Client: My target is a DUF1918 domain-containing protein from Micrococcaceae: MPVDKNTVVHSCHELTAGDEIVARSMGSLVHRGRVAERVPDHGLFWIMDELSGGRRLLDMSDLEIVRVPSAAIPANTNTEQTAD

The starting antibody Fv is: VH: QVQLQQSDAELVKPGASVKISCKASGYTFSRAYMHWAKQKPEQGLEWIGYIDAYNLETKYNEKFKGKATLTADKSSSTAYMQLNSLTSEDSAVYFCKRGALSHWGQGTTLTVSS VL: DIQMTQSPASLSVSVGETVTITCRASENIGDIIAWYQQKQGKSPQLLVYAASTLADGVPSRFSGSGSGTQYSLKINSLQSEDFGSYYCQHAYGQPATFGGGTRLEIK

Computed backbone of the complex, before any changes:
């Protein structure tokens, strides 16, 4: 079953290759992409960045990472299930 | 602004223990790993380990297992490193840093002198 | 442990020159490398991460490159504030080892 709601990720160990995520900094969306691989034990992971089209290294310590439903992420949806 | 404020320099005798603090502000403390590093003038920088401020899990460089103990207090947004059984080899500047690739504290100088 | 061999250990150069510092990893680190600048008596400051990504606020005269086991930091048109020490660090595995450092001094 696809994830039906946004889930805040607190550890890289919660991420799986193929997960779709958005990254927020100070409440603003700054990156979106699909998890490619994790770097264990440092809070780092790679995404295929949807906006840039390339690989991007993200640091959990700098960003709020939210796992989102993979099939359709509505552009204008405010969901009450997010940590907002 | 992310700020990491470390405790003051310490002068201690061999065999003692010391606990260095790193108070964080400007971000959500529980979301970040807190890393620690050691710097000696002649030997450069060494990674000690980290604590995950969310679940308090720790990982250590094998070289520092038994020497260093990392803890954190979420309510005060403060990370701690305790160093045990001090010798002159432990004399160094110790840094906390938020995350693997980000901000560093100002450093805490430890001098172990007989 | 993954060793980071940094060279040169020191350089004496003039303002306006171009400097290249290299770091060789003993095994592939997948571009998970950072470069730091440290002024005497100060903490390190991040310049570049992920091999080539410039950190926010870092002047564009700094650039990083490389892949696999070979990585470089380049400083074009050196400025007086660029003198100090430079370190690479991988964050690919444990321990997250640092290079031995490069002292950049005014000629």
């Amino acid at each position: 079953m696809p994830v039906d709601k946004n889930t805040v990720v607190h550890s890289c160990h919660e991420l799986t290759a193929g997960d779709e995520i958005v990254a927020r900094s100070m409440g603003s969306l700054v990156h979106r992409g699909r998890v490619a691989e994790r770097v264990p034990d440092h809070g780092l992971f790679w995404i295929m960045d949807e906006l840039s089209g390339g690989r991007r290294l993200l640091d959990m310590s700098d960003l709020e990472i939210v796992r989102v439903p993979s099939a359709a992420i509505p552009a204008n949806t405010n969901t009450e299930q997010t940590a907002d | 602004q992310v700020q990491l404020q470390q405790s003051d320099a310490e002068l201690v005798k061999p065999g003692a223990s010391v606990k260095i603090s790193c108070k964080a502000s400007g971000y959500t403390f529980s979301r970040a790993y807190m890393h620690w590093a050691k710097q000696k003038p002649e030997q450069g920088l060494e990674w000690i380990g980290y604590i995950d401020a969310y679940n308090l899990e720790t990982k250590y460089n094998e070289k520092f297992k038994g020497k260093a103990t990392l803890t954190a207090d979420k309510s005060s947004s403060t990370a701690y490193m305790q160093l045990n059984s001090l010798t002159s080899e432990d004399s160094a500047v110790y840094f906390c840093k938020r995350g693997a690739l980000s901000h560093w504290g100002q450093g805490t100088t430890l001098t172990v002198s007989s | 442990d993954i060793q980071m061999t940094q060279s040169p250990a020191s350089l004496s150069v003039s303002v306006g020159e171009t400097v290249t510092i290299t770091c060789r990893a003993s095994e592939n680190i997948g571009d998970i490398i950072a470069w730091y600048q440290q002024k005497q008596g100060k903490s390190p400051q991040l310049l570049v991460y992920a091999a080539s990504t410039l950190a926010d606020g870092v002047p564009s005269r700094f650039s990083g490159s490389g892949s696999g086991t070979q990585y470089s930091l380049k400083i074009n048109s050196l400025q007086s504030e660029d003198f100090g020490s430079y370190y690479c660090q991988h964050a690919y595995g444990q321990p997250a080892t640092f290079g031995g450092g490069t002292r950049l001094e005014i000629k």

What is the site like?

Consultant: All structures and outcomes here are computed rather than measured. Numbering is sequential along each chain; antibody residues carry VH or VL, and unprefixed residues are the target's.

Strand residues Val39, Leu44, Trp46 and Leu57 offer a hydrophobic surface, while loops present Asp41, His42, Ser61 and Asp62. The starting model has salt bridges from VH Arg31 to Glu64, VH Lys59 to Asp41, VH Arg98 to Asp62 and VL Asp31 to Arg55.

Client: With that as the baseline, how does VH A32I/H35S with VL Y92F fare?

Consultant: It scores far below the baseline. VH Ala32 sits against Ser61, while VH His35 and VL Tyr92 only graze His42. Isoleucine may crowd Ser61, but the variant has no reliable pose to confirm that.

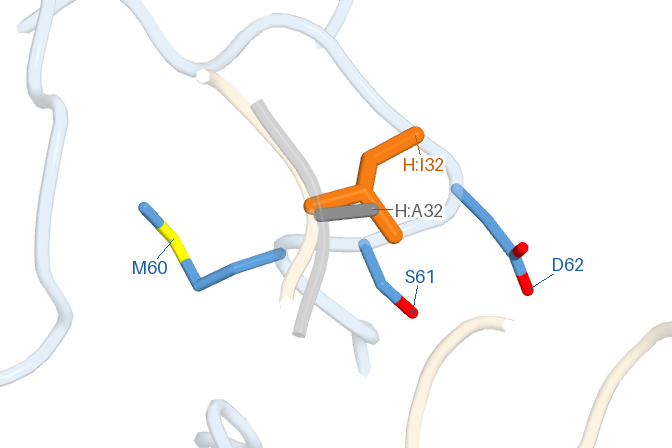
VH A32I near Met60, Ser61 and Asp62, with the old side chain gray, the new one orange and target residues blue. These views use one predicted model apiece and draw its polar contacts as dashes; some don't hold up in repeat predictions, and the text doesn't count them.

Client: What about VH Y54R with VL G30L/D31T?

Consultant: The calculation strongly disfavors it. In the baseline, VH Tyr54 rests on His10, and VL Gly30 and Asp31 face Trp46 and Arg55. The new contacts are uncertain, though threonine cannot keep aspartate's salt bridge.

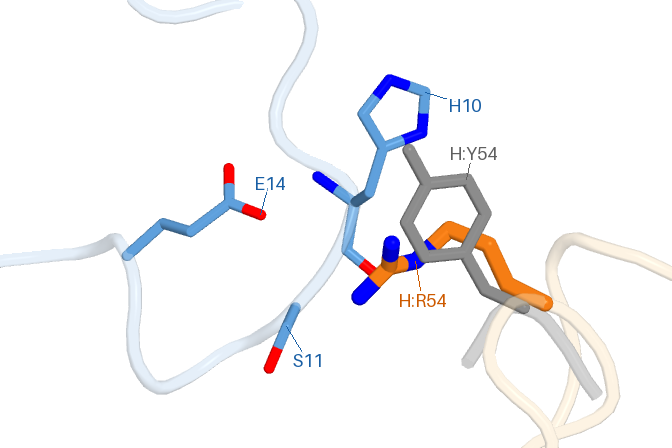
VH Y54R near His10, Ser11 and Glu14.

Client: And VH L101V with VL D31R?

Consultant: This scores below the baseline, with no dependable placement. Valine may fall short of Leu44, which VH Leu101 touches, and arginine may repel Arg55.

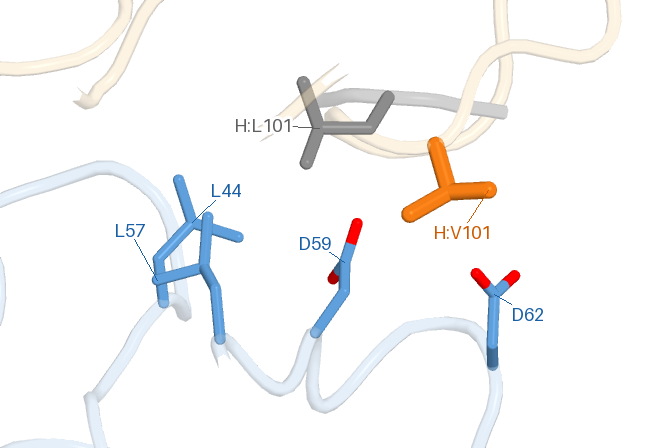
VH L101V near Leu44, Leu57 and Asp59.

Client: How about VH Y54L/L101N with VL Y49R?

Consultant: It is disfavored, and its pose is unresolved. The ring against His10 goes, and polar groups replace side chains touching Leu44 and grazing Leu57, plausibly a poor match for those leucines.

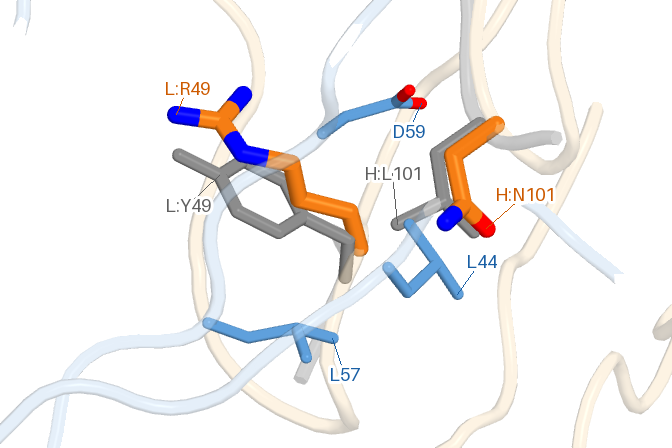
VH L101N and VL Y49R near Leu44, Leu57 and Asp59.

Client: What of VH S102G with VL A50L/A96S?

Consultant: It falls far below the baseline. Glycine removes the hydroxyl that bonds to Asp62, and leucine may overfill the space where VL Ala50 meets Leu57. VL Ala96 only brushes His42. Without a trustworthy pose, the cause stays open.

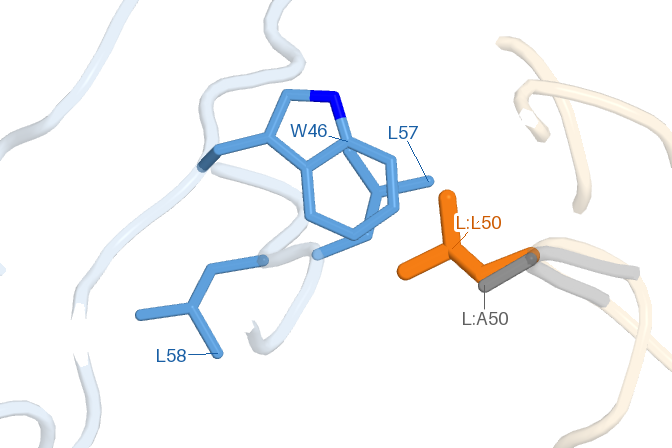
VL A50L laid onto the baseline pose, near Trp46, Leu57 and Leu58.

Client: And VH R31N/R98Q?

Consultant: That trial is strongly disfavored. These arginines pair with Glu64 and Asp62, respectively. No clear pose emerges, but neutral amides cannot form salt bridges, which likely contributes.

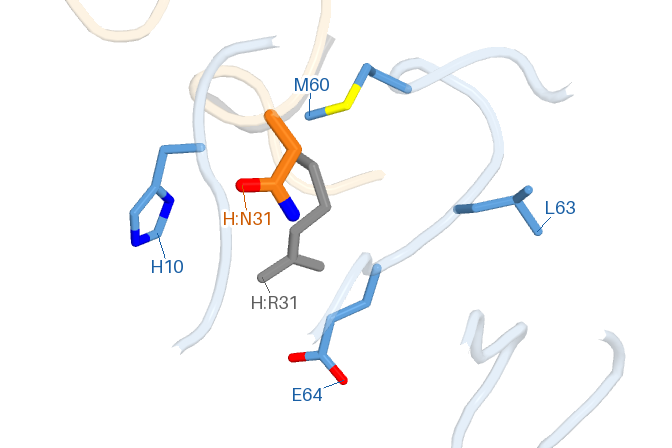
VH R31N near His10, Leu63 and Glu64.

Client: What happens with VH R31Y and VL Y49W?

Consultant: It scores far lower and cannot be placed reliably. The charge facing Glu64 is again removed, though the larger framework ring near Leu57 could also be responsible.

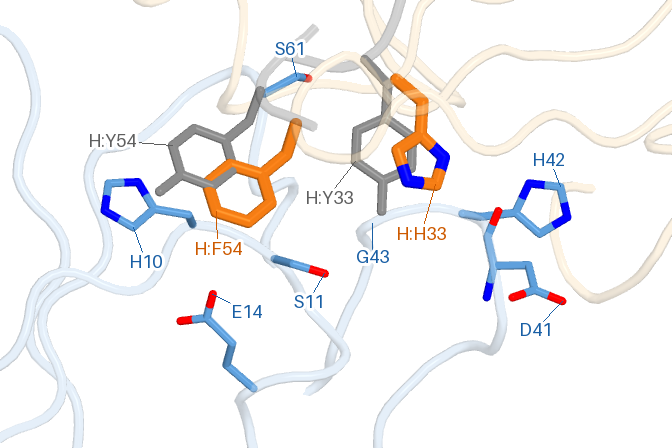
VH Y33H/Y54F near His10, Asp41 and His42.

Client: That is the eighth trial; what about the seventh, VH Y33H/Y54F?

Consultant: It scores level with the baseline. VH His33 only skims Asp41, His42 and Gly43, where tyrosine packs closely. VH Phe54 still rests on His10, suggesting that this contact needs no hydroxyl.

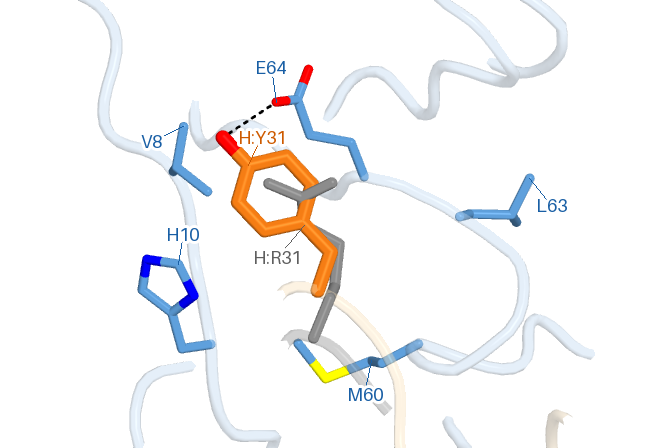
VH R31Y near His10, Met60 and Glu64.

Client: And VH Y33W with VL G30N?

Consultant: The result is essentially unchanged, so neither substitution is kept. Tryptophan extends the loop contact to Pro40 and adds a backbone hydrogen bond to Ser61, while VL Asn30 bonds to Glu37. These extra contacts bring no evident gain.

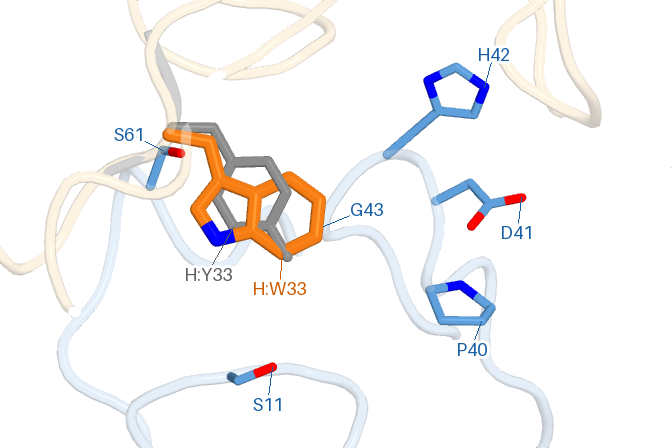
VH Y33W near Pro40, Asp41, His42 and Ser61.

Client: How does VH Y33F/Y54V do?

Consultant: It scores below the baseline. VH Phe33 gains the backbone bond to Ser61 but loses Asp41, and VH Val54 scarcely reaches His10. Either loss of packing could explain the drop.

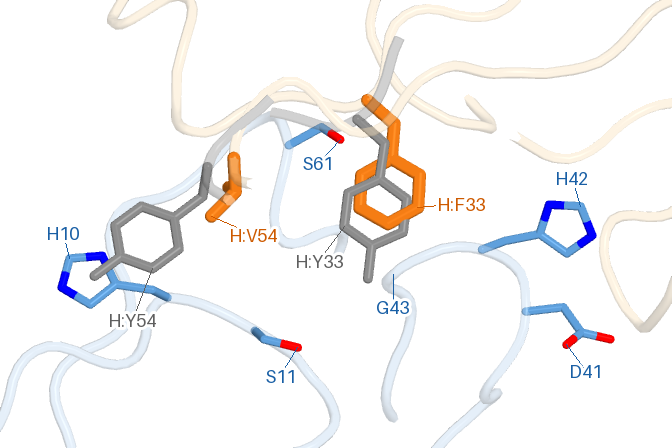
VH Y33F/Y54V near His10, Asp41, His42 and Ser61.

Client: What about VH A100V with VL G30A/Y49F?

Consultant: The calculation rates it about the same, leaving the starting design as the baseline. VH Val100 touches His42 and Leu44 as alanine does, and both VL positions remain peripheral.

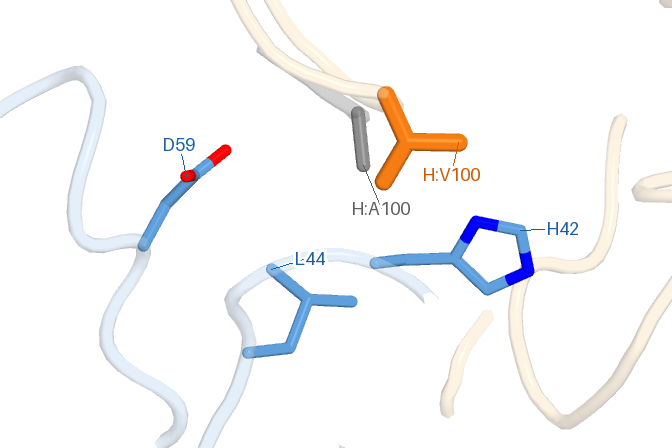
VH A100V near His42, Leu44 and Asp59.

Client: And VH Y33R with VL Y92L?

Consultant: It scores far above the baseline and replaces it. VH Arg33 keeps the His42 contact, hydrogen-bonds to the Asp41 backbone and makes a backbone bond to Ser61. VL Leu92 touches the target only lightly, like its predecessor.

Elsewhere, VH His35 meets His42, VL Ala50 meets Trp46 and VL Gln94 bonds to the Asp41 backbone, while VH Tyr50 stops packing against Asp41. A long, positive hydrogen-bond donor plausibly suits this loop, but neither substitution is tested alone.

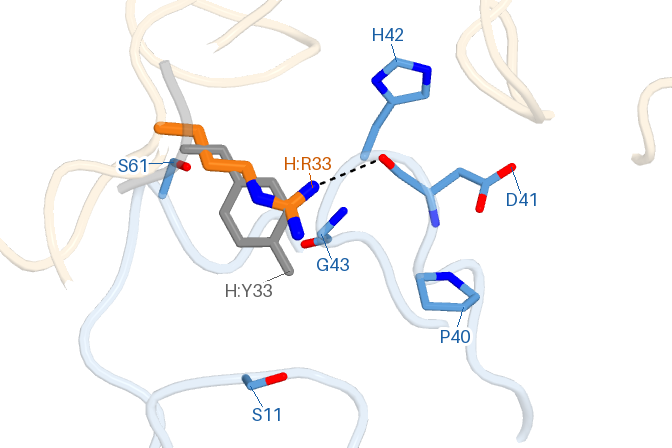
VH Y33R near Asp41, His42 and Ser61.

Client: From there, what does VH G99R with VL G93L/A96N do?

Consultant: It is heavily disfavored, with no settled pose. VH Gly99 lies by Asp59 and Ser61, VL Gly93 bonds through its backbone to His42, and VL Ala96 grazes that histidine. Enlarging all three may crowd the loops.

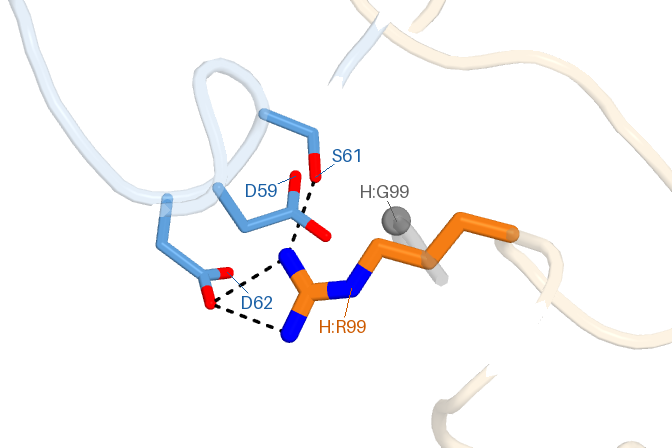
VH G99R near Asp59, Ser61 and Asp62.

Client: And VL G93T/Q94I?

Consultant: The calculation favors it, and both substitutions carry forward. VL Thr93 preserves the backbone bond to His42. VL Ile94 lies against Asp41 but gives up glutamine's hydrogen bond and His42 contact, and VH Arg33 and His35 also lose their packing on His42. The contacts do not explain this gain.

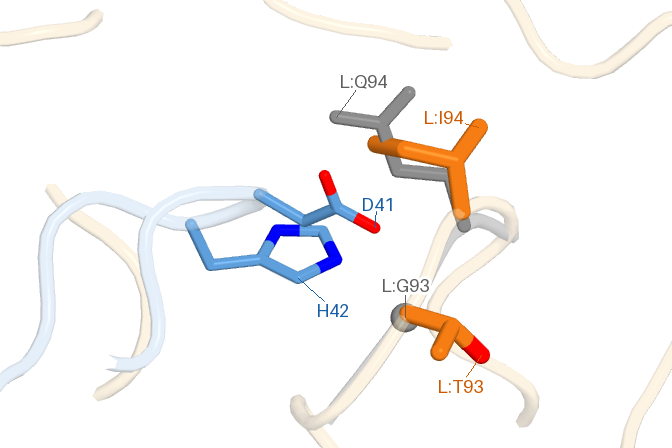
VL G93T/Q94I near Asp41 and His42.

Client: How about VH G99V/A100D with VL I94L?

Consultant: It scores far below the new baseline. VH Ala100 touches Leu44 and makes a backbone bond to Asp59, so aspartate may be unwelcome between a hydrophobic and an acidic neighbor. With the pose uncertain, the other two substitutions remain suspects too.

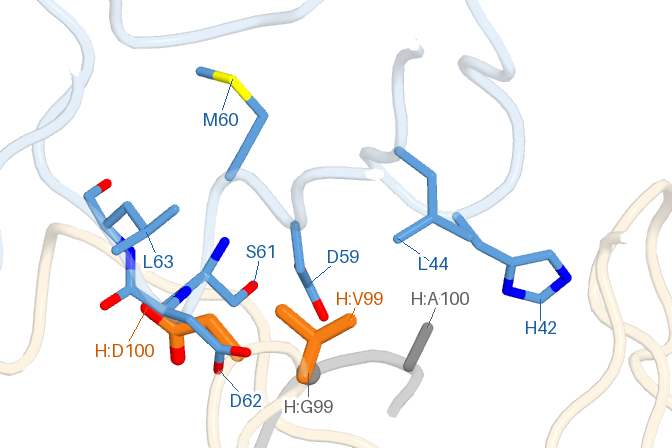
VH G99V/A100D laid onto the baseline pose, near Leu44, Asp59 and Ser61.

Client: What about VH D52N with VL I32V/A91F?

Consultant: It scores higher and becomes the baseline. VL Phe91 spans His42 and Leu44, where alanine reaches only His42. VL Val32 keeps Val39 and Trp46 but loses Leu57, and VH position 52 has no stable contact either way.

VH Arg33 returns to His42 and loses its bond to the Asp41 backbone, while VH Tyr50 gains both that bond and packing on Asp41. The added ring may fill space usefully, though its share is not isolated.

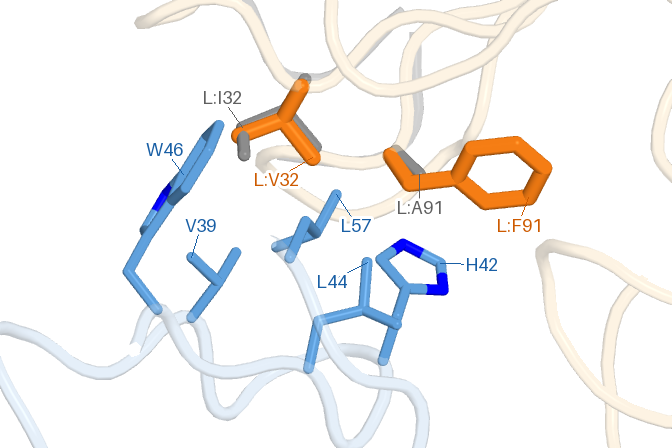
VL I32V/A91F near Val39, His42, Leu44 and Trp46.

Client: And VL I94T/A96L?

Consultant: This is strongly disfavored. VL Thr94 loses Asp41 and hardly reaches His42. VL Leu96 now presses on His42 and VH Tyr50 bonds to it, but VH Trp47 and VL Phe91 lose their packing there, as does VH Tyr50 on Asp41. The new contacts may displace better ones.

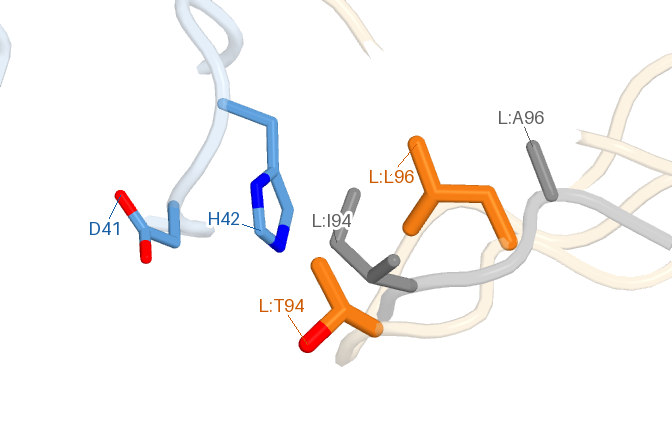
VL I94T/A96L near Asp41 and His42.

Client: What does VH Y54T with VL D31I give?

Consultant: It lands far below the baseline. VH Thr54 loses the His10 contact. VL Ile31 meets Trp46 as aspartate does, but VL Val32 no longer packs there. Either loss may matter.

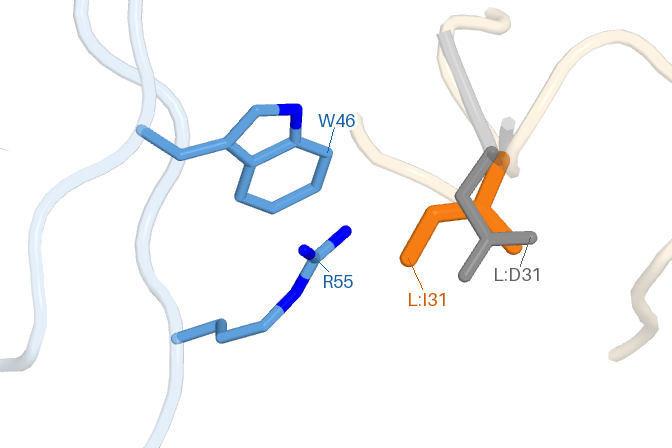
VL D31I near Trp46 and Arg55.

Client: Which design is best overall?

Consultant: The one carrying VH Y33R/D52N and VL I32V/A91F/Y92L/G93T/Q94I. It scores far above the start, with a confidently predicted interface: VH: QVQLQQSDAELVKPGASVKISCKASGYTFSRARMHWAKQKPEQGLEWIGYINAYNLETKYNEKFKGKATLTADKSSSTAYMQLNSLTSEDSAVYFCKRGALSHWGQGTTLTVSS VL: DIQMTQSPASLSVSVGETVTITCRASENIGDVIAWYQQKQGKSPQLLVYAASTLADGVPSRFSGSGSGTQYSLKINSLQSEDFGSYYCQHFLTIPATFGGGTRLEIK

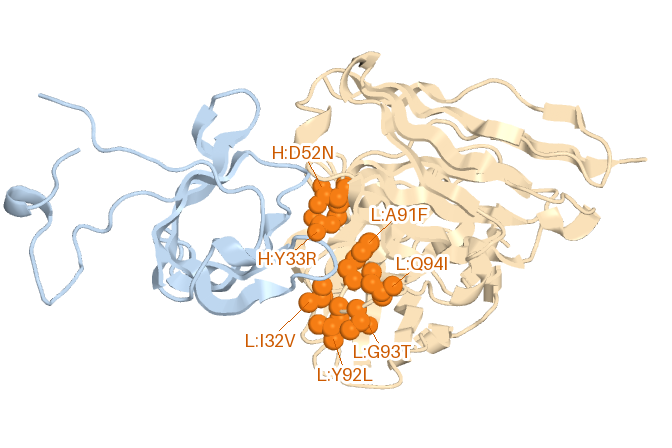
The final complex, with the target pale blue, the binder pale orange and side chains that differ from the start as orange spheres.

Client: So what does this target want from a binder?

Consultant: The predictions favor arginines at VH 31 and 98 for Glu64 and Asp62, with VH Ser102 also bonding to Asp62. Around Asp41 and His42, they favor VH Arg33 with aromatic or hydrophobic packing from VH Trp47, VH Tyr50, VL Phe91 and VL Ile94, plus a backbone bond from VL Thr93.

The hydrophobic strands suit nonpolar side chains at VH 100 and 101 and VL 32 and 50, while His10 appears to prefer an aromatic ring at VH 54.

Designs score lower when they remove the salt-bridging arginines, replace VL Asp31, put polar groups against Leu44, or enlarge VH Gly99 or VL Ala96. Because every trial combines substitutions, these preferences remain inferences.